Designing a minibinder for a DUF192 domain-containing protein

The binder covers a mixed surface on this Enterobacterales protein: a strand bearing an exposed tryptophan, the loops around it and part of a helix. The starting design, 64 residues long, meets that surface mainly with its first helix and its second strand. Structures and outcomes alike are computed, so each result is a prediction of binding, based on how a model scores the interface.

Target sequence: MKKTLLSLTLLATTCQASAQPCTVIFENGQLITLPAAVTQADQVKGLSGDNHNTGLILAWNTAEPRAVWMKNTPNPLTAAFISANGVIQSVQDMQPNSDTAHSSLHPTIAIIEMRTEKFKQFKLSKGDKVISSQCFPLK

Starting binder: MSESLRTLLSQIEEFFKSFGISEEDTRKGLEIVRRAVEAGEKFAVVPLKSSTTGTLYPFLIIFH

Co-folded model of the target and the binder:
Amino acid sequence: MKKTLLSLTLLATTCQASAQPCTVIFENGQLITLPAAVTQADQVKGLSGDNHNTGLILAWNTAEPRAVWMKNTPNPLTAAFISANGVIQSVQDMQPNSDTAHSSLHPTIAIIEMRTEKFKQFKLSKGDKVISSQCFPLK
Amino acid sequence: MSESLRTLLSQIEEFFKSFGISEEDTRKGLEIVRRAVEAGEKFAVVPLKSSTTGTLYPFLIIFH
Repeated sequence: MKKTLLSLTLLATTCQASAQPCTVIFENGQLITLPAAVTQADQVKGLSGDNHNTGLILAWNTAEPRAVWMKNTPNPLTAAFISANGVIQSVQDMQPNSDTAHSSLHPTIAIIEMRTEKFKQFKLSKGDKVISSQCFPLK
Repeated sequence: MSESLRTLLSQIEEFFKSFGISEEDTRKGLEIVRRAVEAGEKFAVVPLKSSTTGTLYPFLIIFH
């Protein structure tokens, strides 16, 4: 599959209905760029399966209790729950075919979700801190 | 009601209690979720009162 033939797709993805890239920078120097779902409509669309391979950032303007329920994904995913001050409050591995809801421990401003093997490359864990984000506010 | 739905509702109930959501608001929220799942909806929205701002926010649950 040739990605360069998708230059038209780039023009279509500038349509305001699609999720926009968000770069998140951690205090340890790691940088993550993923599509961000910042509206309810984008969050519903993004979590219904299309972004399980690329990853997704769920983002809000306020920190509140959040949860994800993962049932029908073929691959293990990892979710990092981000508090309003940018701290990773928990990192939760989500197994395919599980009825377990994965919920925040504390009010959450963003959830970074990606393939578990990809998340391991960033060497992030509970207590690591976001210092900059393009898609959610920091306290 | 299916076992999958029963498991989801139990988990949401524990989650709401851990954030201090009242028993009445929890019961109302669980009913919204139950109805959405039984109707075949792809998501549910439960209005919850933010303990931070005191205003309502949409708690979104997406059914994968």

Each trial mutates the parent, meaning the best binder so far, and is compared with it.

1. What does Ser4→Arg do in the binder's first helix? Result: it scores level with the parent and is not kept. Serine hydrogen-bonds to the target's Lys71 and Asp99, whereas arginine forms a salt bridge with Asp99. One polar arrangement seems about as useful as the other.

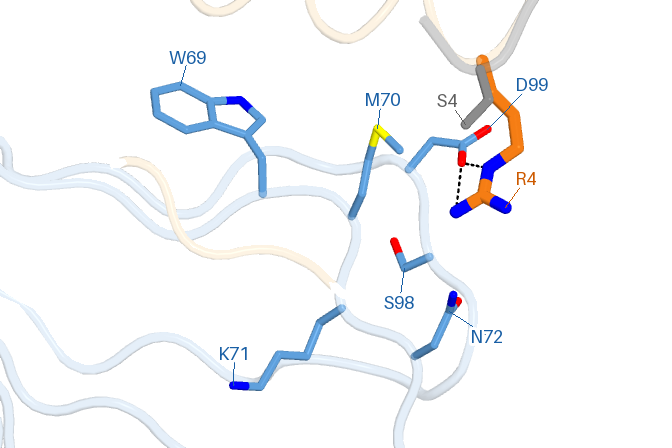
Ser4→Arg near the target's Lys71 and Asp99, with the old side chain gray, the new one orange and target residues blue. These views use one predicted model apiece and draw its polar contacts as dashes; a bond that most other predictions lack is treated as absent in the text.

2. How does Phe15→Asn fare, further along that helix? Result: it scores below the parent and is dropped. Phenylalanine lies against the target's Pro65, Arg66 and Ser103. With asparagine, the binder cannot be placed reliably, so the new contacts are unknown. A small polar amide is probably a poor substitute for the ring's broad nonpolar surface.

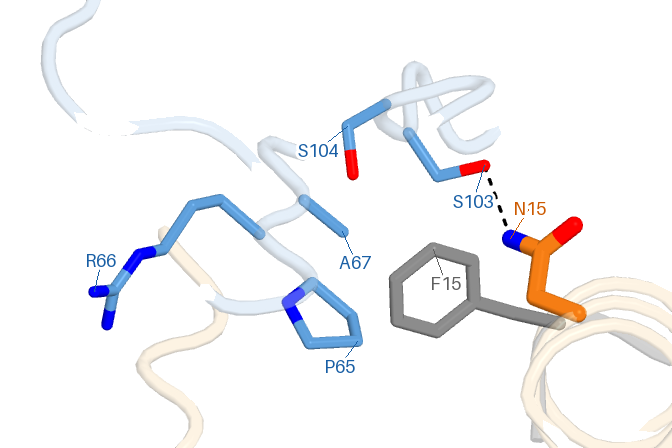
Phe15→Asn beside the target's Pro65, Arg66 and Ser103.

3. What follows from Tyr57→Arg in the second strand? Result: the mutation is predicted to be harmless, but no better, and the parent stays. Tyrosine rests against the target's Glu64. Arginine does too, adding a salt bridge to it and a hydrogen bond to the backbone of Ala63. These bonds may only repay the cost of taking charged groups out of water.

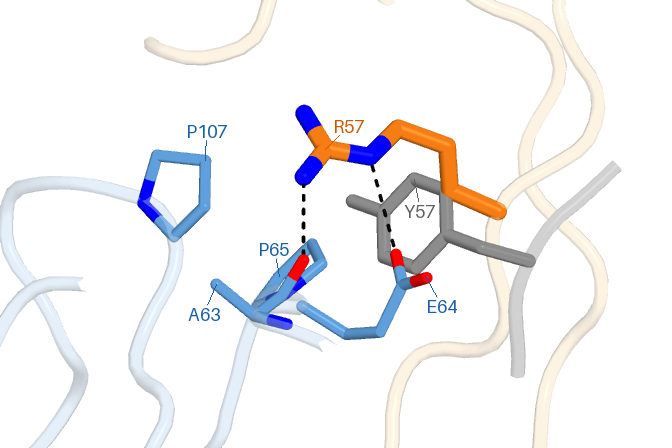
Tyr57→Arg near the target's Ala63 and Glu64, with the old binder laid onto the new pose.

4. Does Phe59→Leu matter, on the same strand? Result: the score hardly moves, and phenylalanine remains. Its ring touches the target's Pro65, Arg66 and Ala67, while leucine reaches only Arg66. The binder's Phe15 picks up Ala67, which may offset the loss.

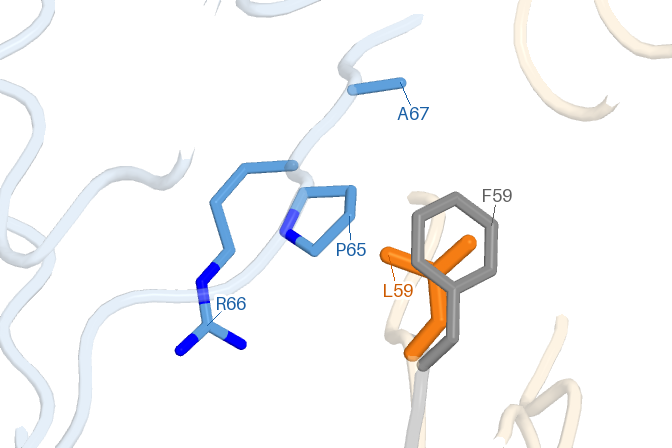
Phe59→Leu beside the target's Pro65, Arg66 and Ala67.

5. What happens with Phe43→Ala in the first strand? Result: it scores far above the parent and becomes the new one. Phenylalanine sits against the target's Val44; alanine only grazes Val44 and Gln40. Elsewhere, the binder's Phe15 gains the target's Ala67 and its Phe59 loses Arg66. These small shifts do not explain so large a gain, though the bulky ring may have kept the binder from seating well against the target's helix.

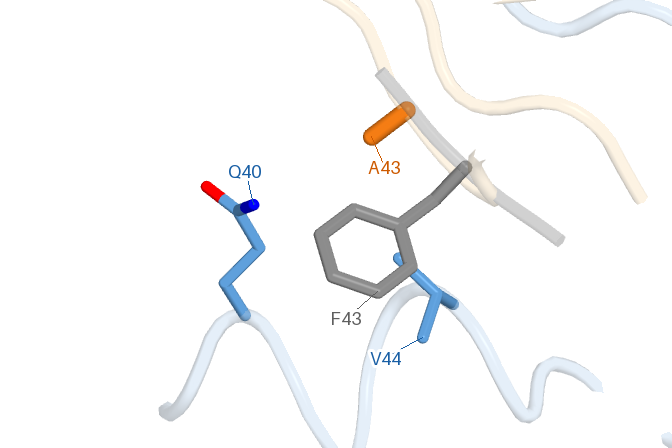
Phe43→Ala facing the target's Gln40 and Val44.

6. What is the effect of Thr7→Lys in the first helix? Result: the score sees no real difference, so it is not adopted. Both side chains lean on the target's Asp99. Despite its opposite charge, lysine makes no salt bridge with it in the model.

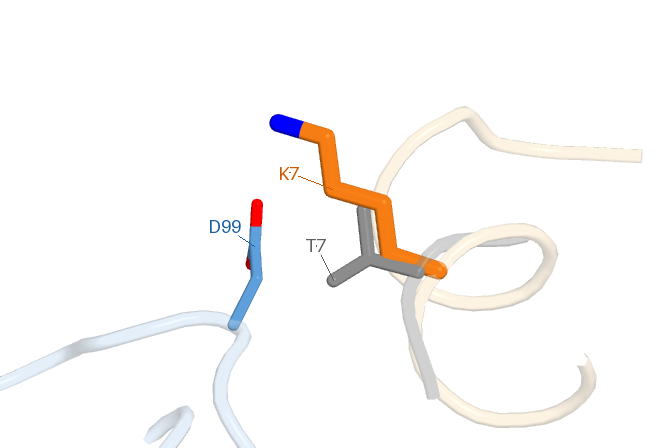
Thr7→Lys next to the target's Asp99.

7. How does the second strand respond to Ile62→Trp? Result: the mutation is expected to hurt badly and is discarded. Isoleucine contacts the target's Gln43, and its backbone hydrogen-bonds with Ala67 and Trp69, pairing the binder's strand with the target's. Tryptophan reaches the target's Leu58 and Val68 instead, and the Ala67 bond disappears. The large ring probably disturbs the pairing, which new hydrophobic contacts cannot make up for.

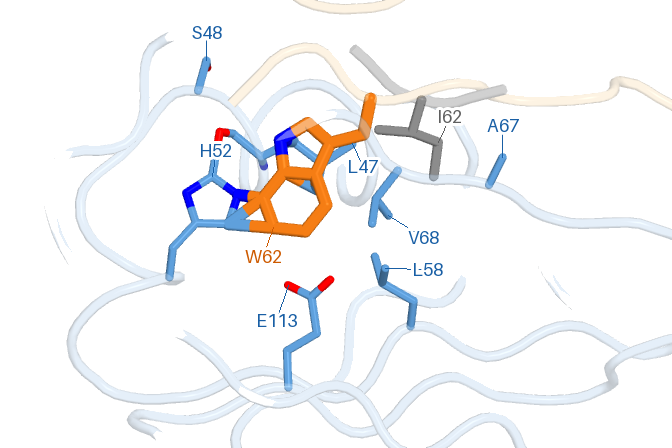
Ile62→Trp among the target's Leu58, Ala67 and Val68.

8. What comes of Phe19→Leu in the first helix? Result: it is far inferior by the score, and the parent stands. Phenylalanine spans the target's Pro65, Leu105, His106 and Pro107, but leucine touches only Pro65. The binder's Phe15 also loses the target's Arg66 and Ala67. Being hydrophobic appears insufficient here: prolines stack well against a flat aromatic face, which leucine lacks.

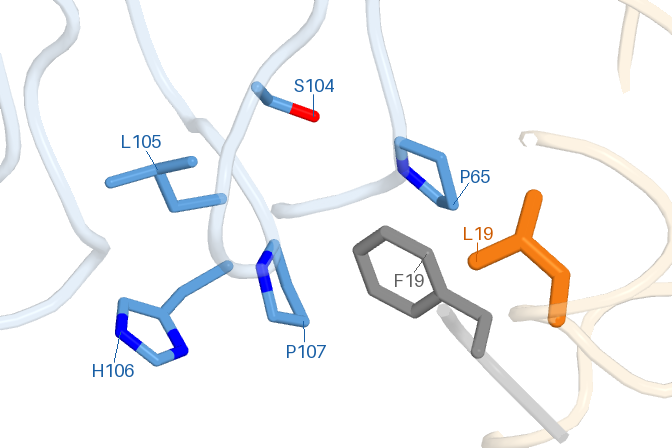
Phe19→Leu beside the target's Pro65, Leu105, His106 and Pro107.

9. Does Leu8→Tyr alter the first helix's fit? Result: it ties with the parent and is set aside. Leucine lies on the target's Trp69, and tyrosine extends that contact to Thr100 and Ala101. Meanwhile the binder's Ser4 and Thr7 stop packing against the target's Lys71 and Asp99, respectively, so gains and losses may cancel.

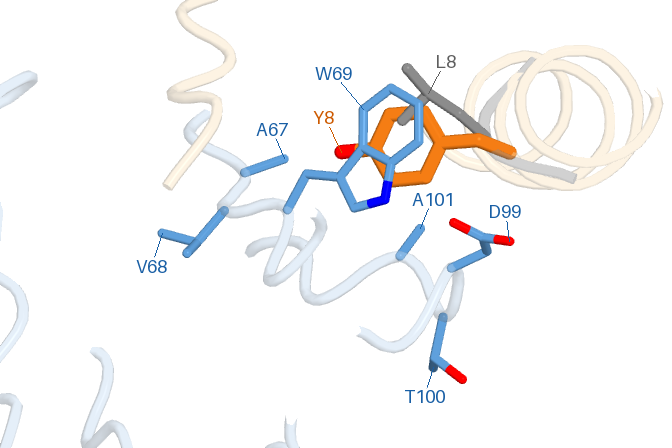
Leu8→Tyr near the target's Trp69, Thr100 and Ala101.

10. What does Leu60→Asn change in the second strand? Result: it is predicted to be harmless, with no gain, and leucine stays. Packing against the target's Trp60 gives way to a hydrogen bond with its Glu64, and the binder's Ile62 takes over the Trp60 contact. Backbone bonds to the target's Pro65 and Ala67 survive, and may matter more here than the side chain.

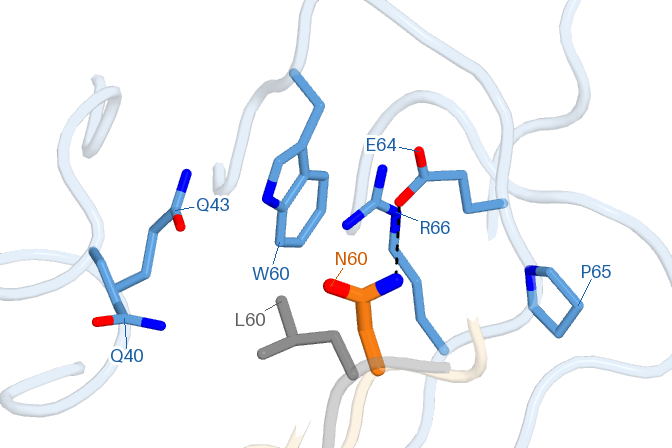
Leu60→Asn near the target's Trp60, Glu64 and Pro65.

11. How does Phe19→His compare with the parent? Result: it scores far below and is rejected. Histidine holds on to the target's Pro65 but loses Leu105, His106 and Pro107, and the binder's Phe15 again comes away from Arg66 and Ala67. Although aromatic, this ring is smaller and more polar, and apparently cannot cover the patch.

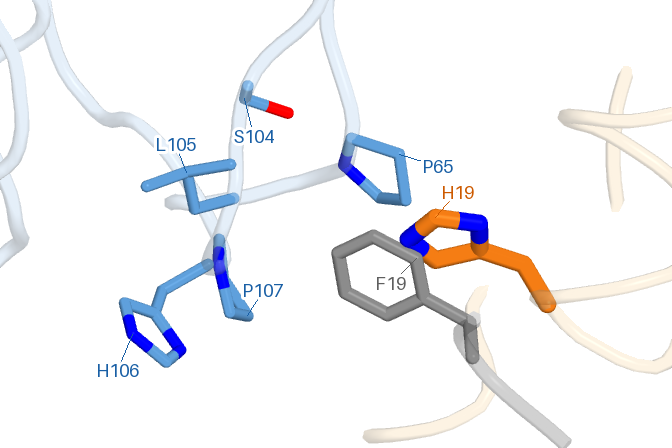
Phe19→His beside the target's Pro65, Leu105, His106 and Pro107.

12. What about Ile62→Lys in the paired strand? Result: this is predicted to be very harmful, so isoleucine is retained. Lysine keeps the backbone bond with the target's Trp69 but loses both the Ala67 bond and the Gln43 contact, as tryptophan did. Its charge finds no partner. Together, the two substitutions suggest that a compact, branched hydrophobic residue best supports the pairing.

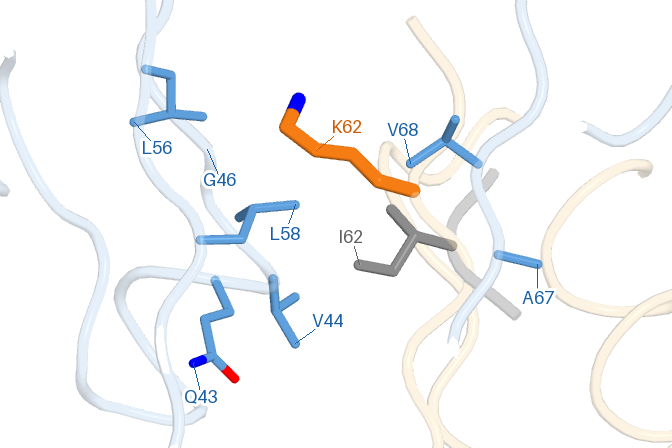
Ile62→Lys near the target's Gln43, Leu58, Ala67 and Val68.

13. Where does Leu8→Val leave the binder? Result: it scores about even with the parent, which is unchanged. Valine still meets the target's Trp69 and also touches Asp99. Leucine, tyrosine and valine all reach that tryptophan, which may be why size matters so little here.

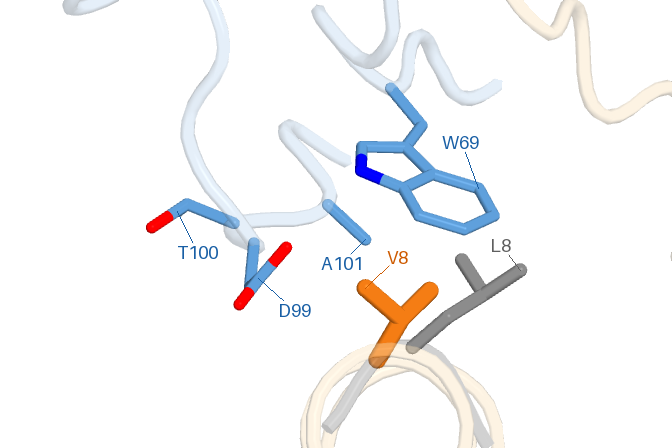
Leu8→Val next to the target's Trp69 and Asp99.

14. What does Phe19→Gln do to the helix contacts? Result: it is expected to hurt greatly and goes no further. Of phenylalanine's partners on the target, glutamine retains only Pro65, and the binder's Phe15 loses Arg66 and Ala67. The same pattern with leucine, histidine and glutamine points to the missing phenyl ring more than to polarity alone.

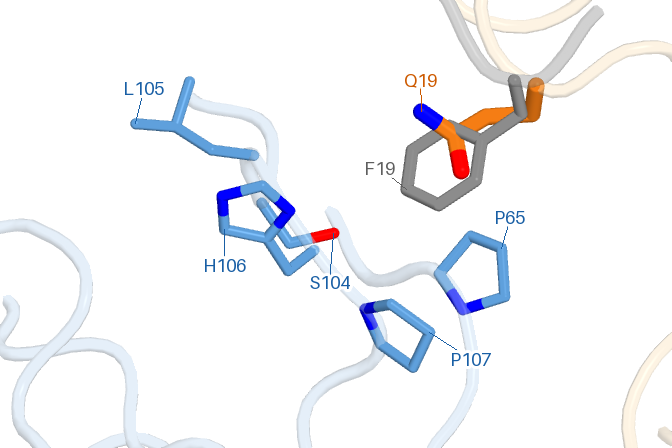
Phe19→Gln beside the target's Pro65, Leu105, His106 and Pro107.

15. What difference does Ser4→Ala make? Result: it is neither superior nor inferior by the score, and serine stays. Alanine sits against the target's Lys71 and Asp99 without serine's hydrogen bonds to them. Those bonds seem to add little, perhaps because water serves these charged groups equally well.

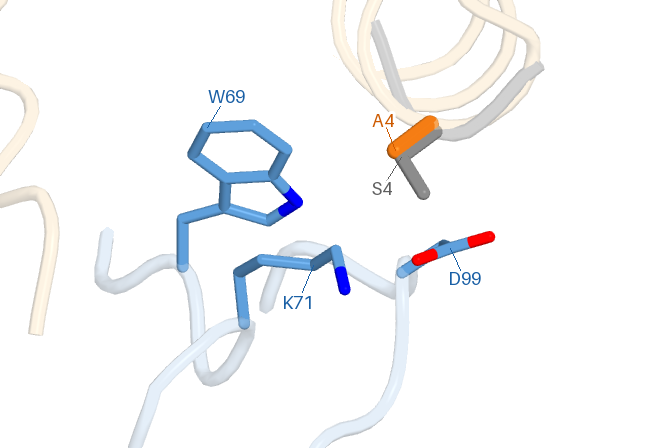
Ser4→Ala near the target's Lys71 and Asp99.

16. What happens at the binder's C-terminus with His64→Arg? Result: it is predicted to be helpful and is carried forward alongside Ala43. Histidine contacts the target's Val68 and Met70 and hydrogen-bonds to Glu113. Arginine gives up that packing but forms a salt bridge with Glu113, touches Gly46 and hydrogen-bonds to the backbone of the target's Gln43. Its own backbone keeps the bonds to Trp69, Asn72 and Thr73 and adds another to Thr73. The long, charged side chain plausibly anchors the end of the strand.

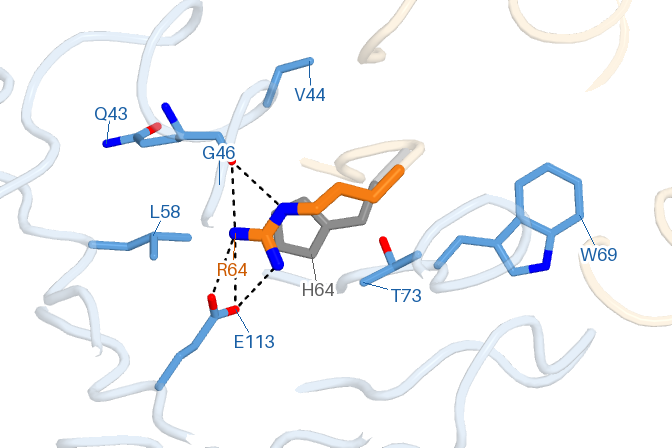
His64→Arg among the target's Gln43, Gly46, Thr73 and Glu113.

17. How does Phe19→His fare with Arg64 in place? Result: it falls far below the parent's score and is not kept. Histidine again touches only the target's Pro65, leaving Leu105, His106 and Pro107, while the binder's Phe15 loses Arg66 and Ala67. The new terminal bonds apparently cannot replace this separate patch.

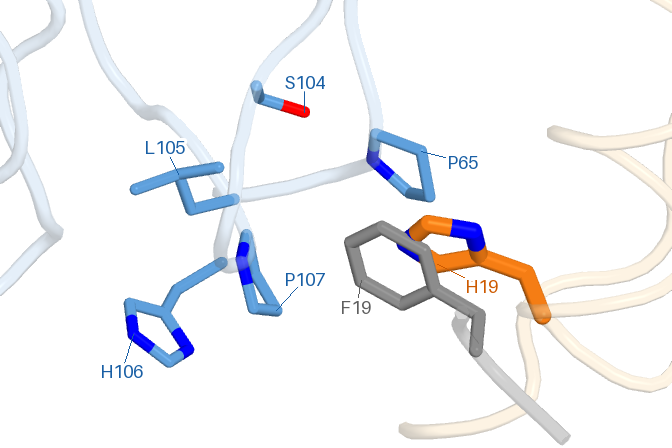
Phe19→His beside the target's Pro65, Leu105, His106 and Pro107.

The best design carries Phe43→Ala + His64→Arg. It scores far above the starting binder, and its interface is predicted with confidence.

Final binder: MSESLRTLLSQIEEFFKSFGISEEDTRKGLEIVRRAVEAGEKAAVVPLKSSTTGTLYPFLIIFR

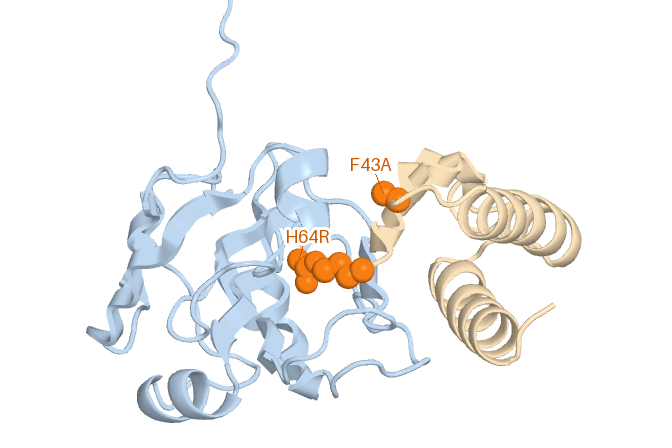
The whole final complex, with the target pale blue, the binder pale orange and the side chains that differ from the start as orange spheres.

The predictions favor a binder that covers the target's proline-bearing patch with nonpolar rings: Phe19 across Pro65, Leu105, His106 and Pro107, and Phe15 against Pro65, Arg66, Ala67 and Ser103. They also favor a strand whose backbone pairs with the target's Pro65, Ala67 and Trp69 through binder positions 60 and 62, with a compact hydrophobic isoleucine at 62. Binder position 43 does best with a small side chain facing the target's helix, and position 64 with an arginine reaching the target's Glu113.

Binder positions 4, 7, 8, 57, 59 and 60 tolerate the substitutions tried, and new salt bridges to the target's Asp99 or Glu64 bring no predicted gain. What the predictions advise against in the binder is replacing Phe19 with a smaller or polar residue, placing a small amide at 15, adding bulk or positive charge at 62, and leaving a large ring at 43.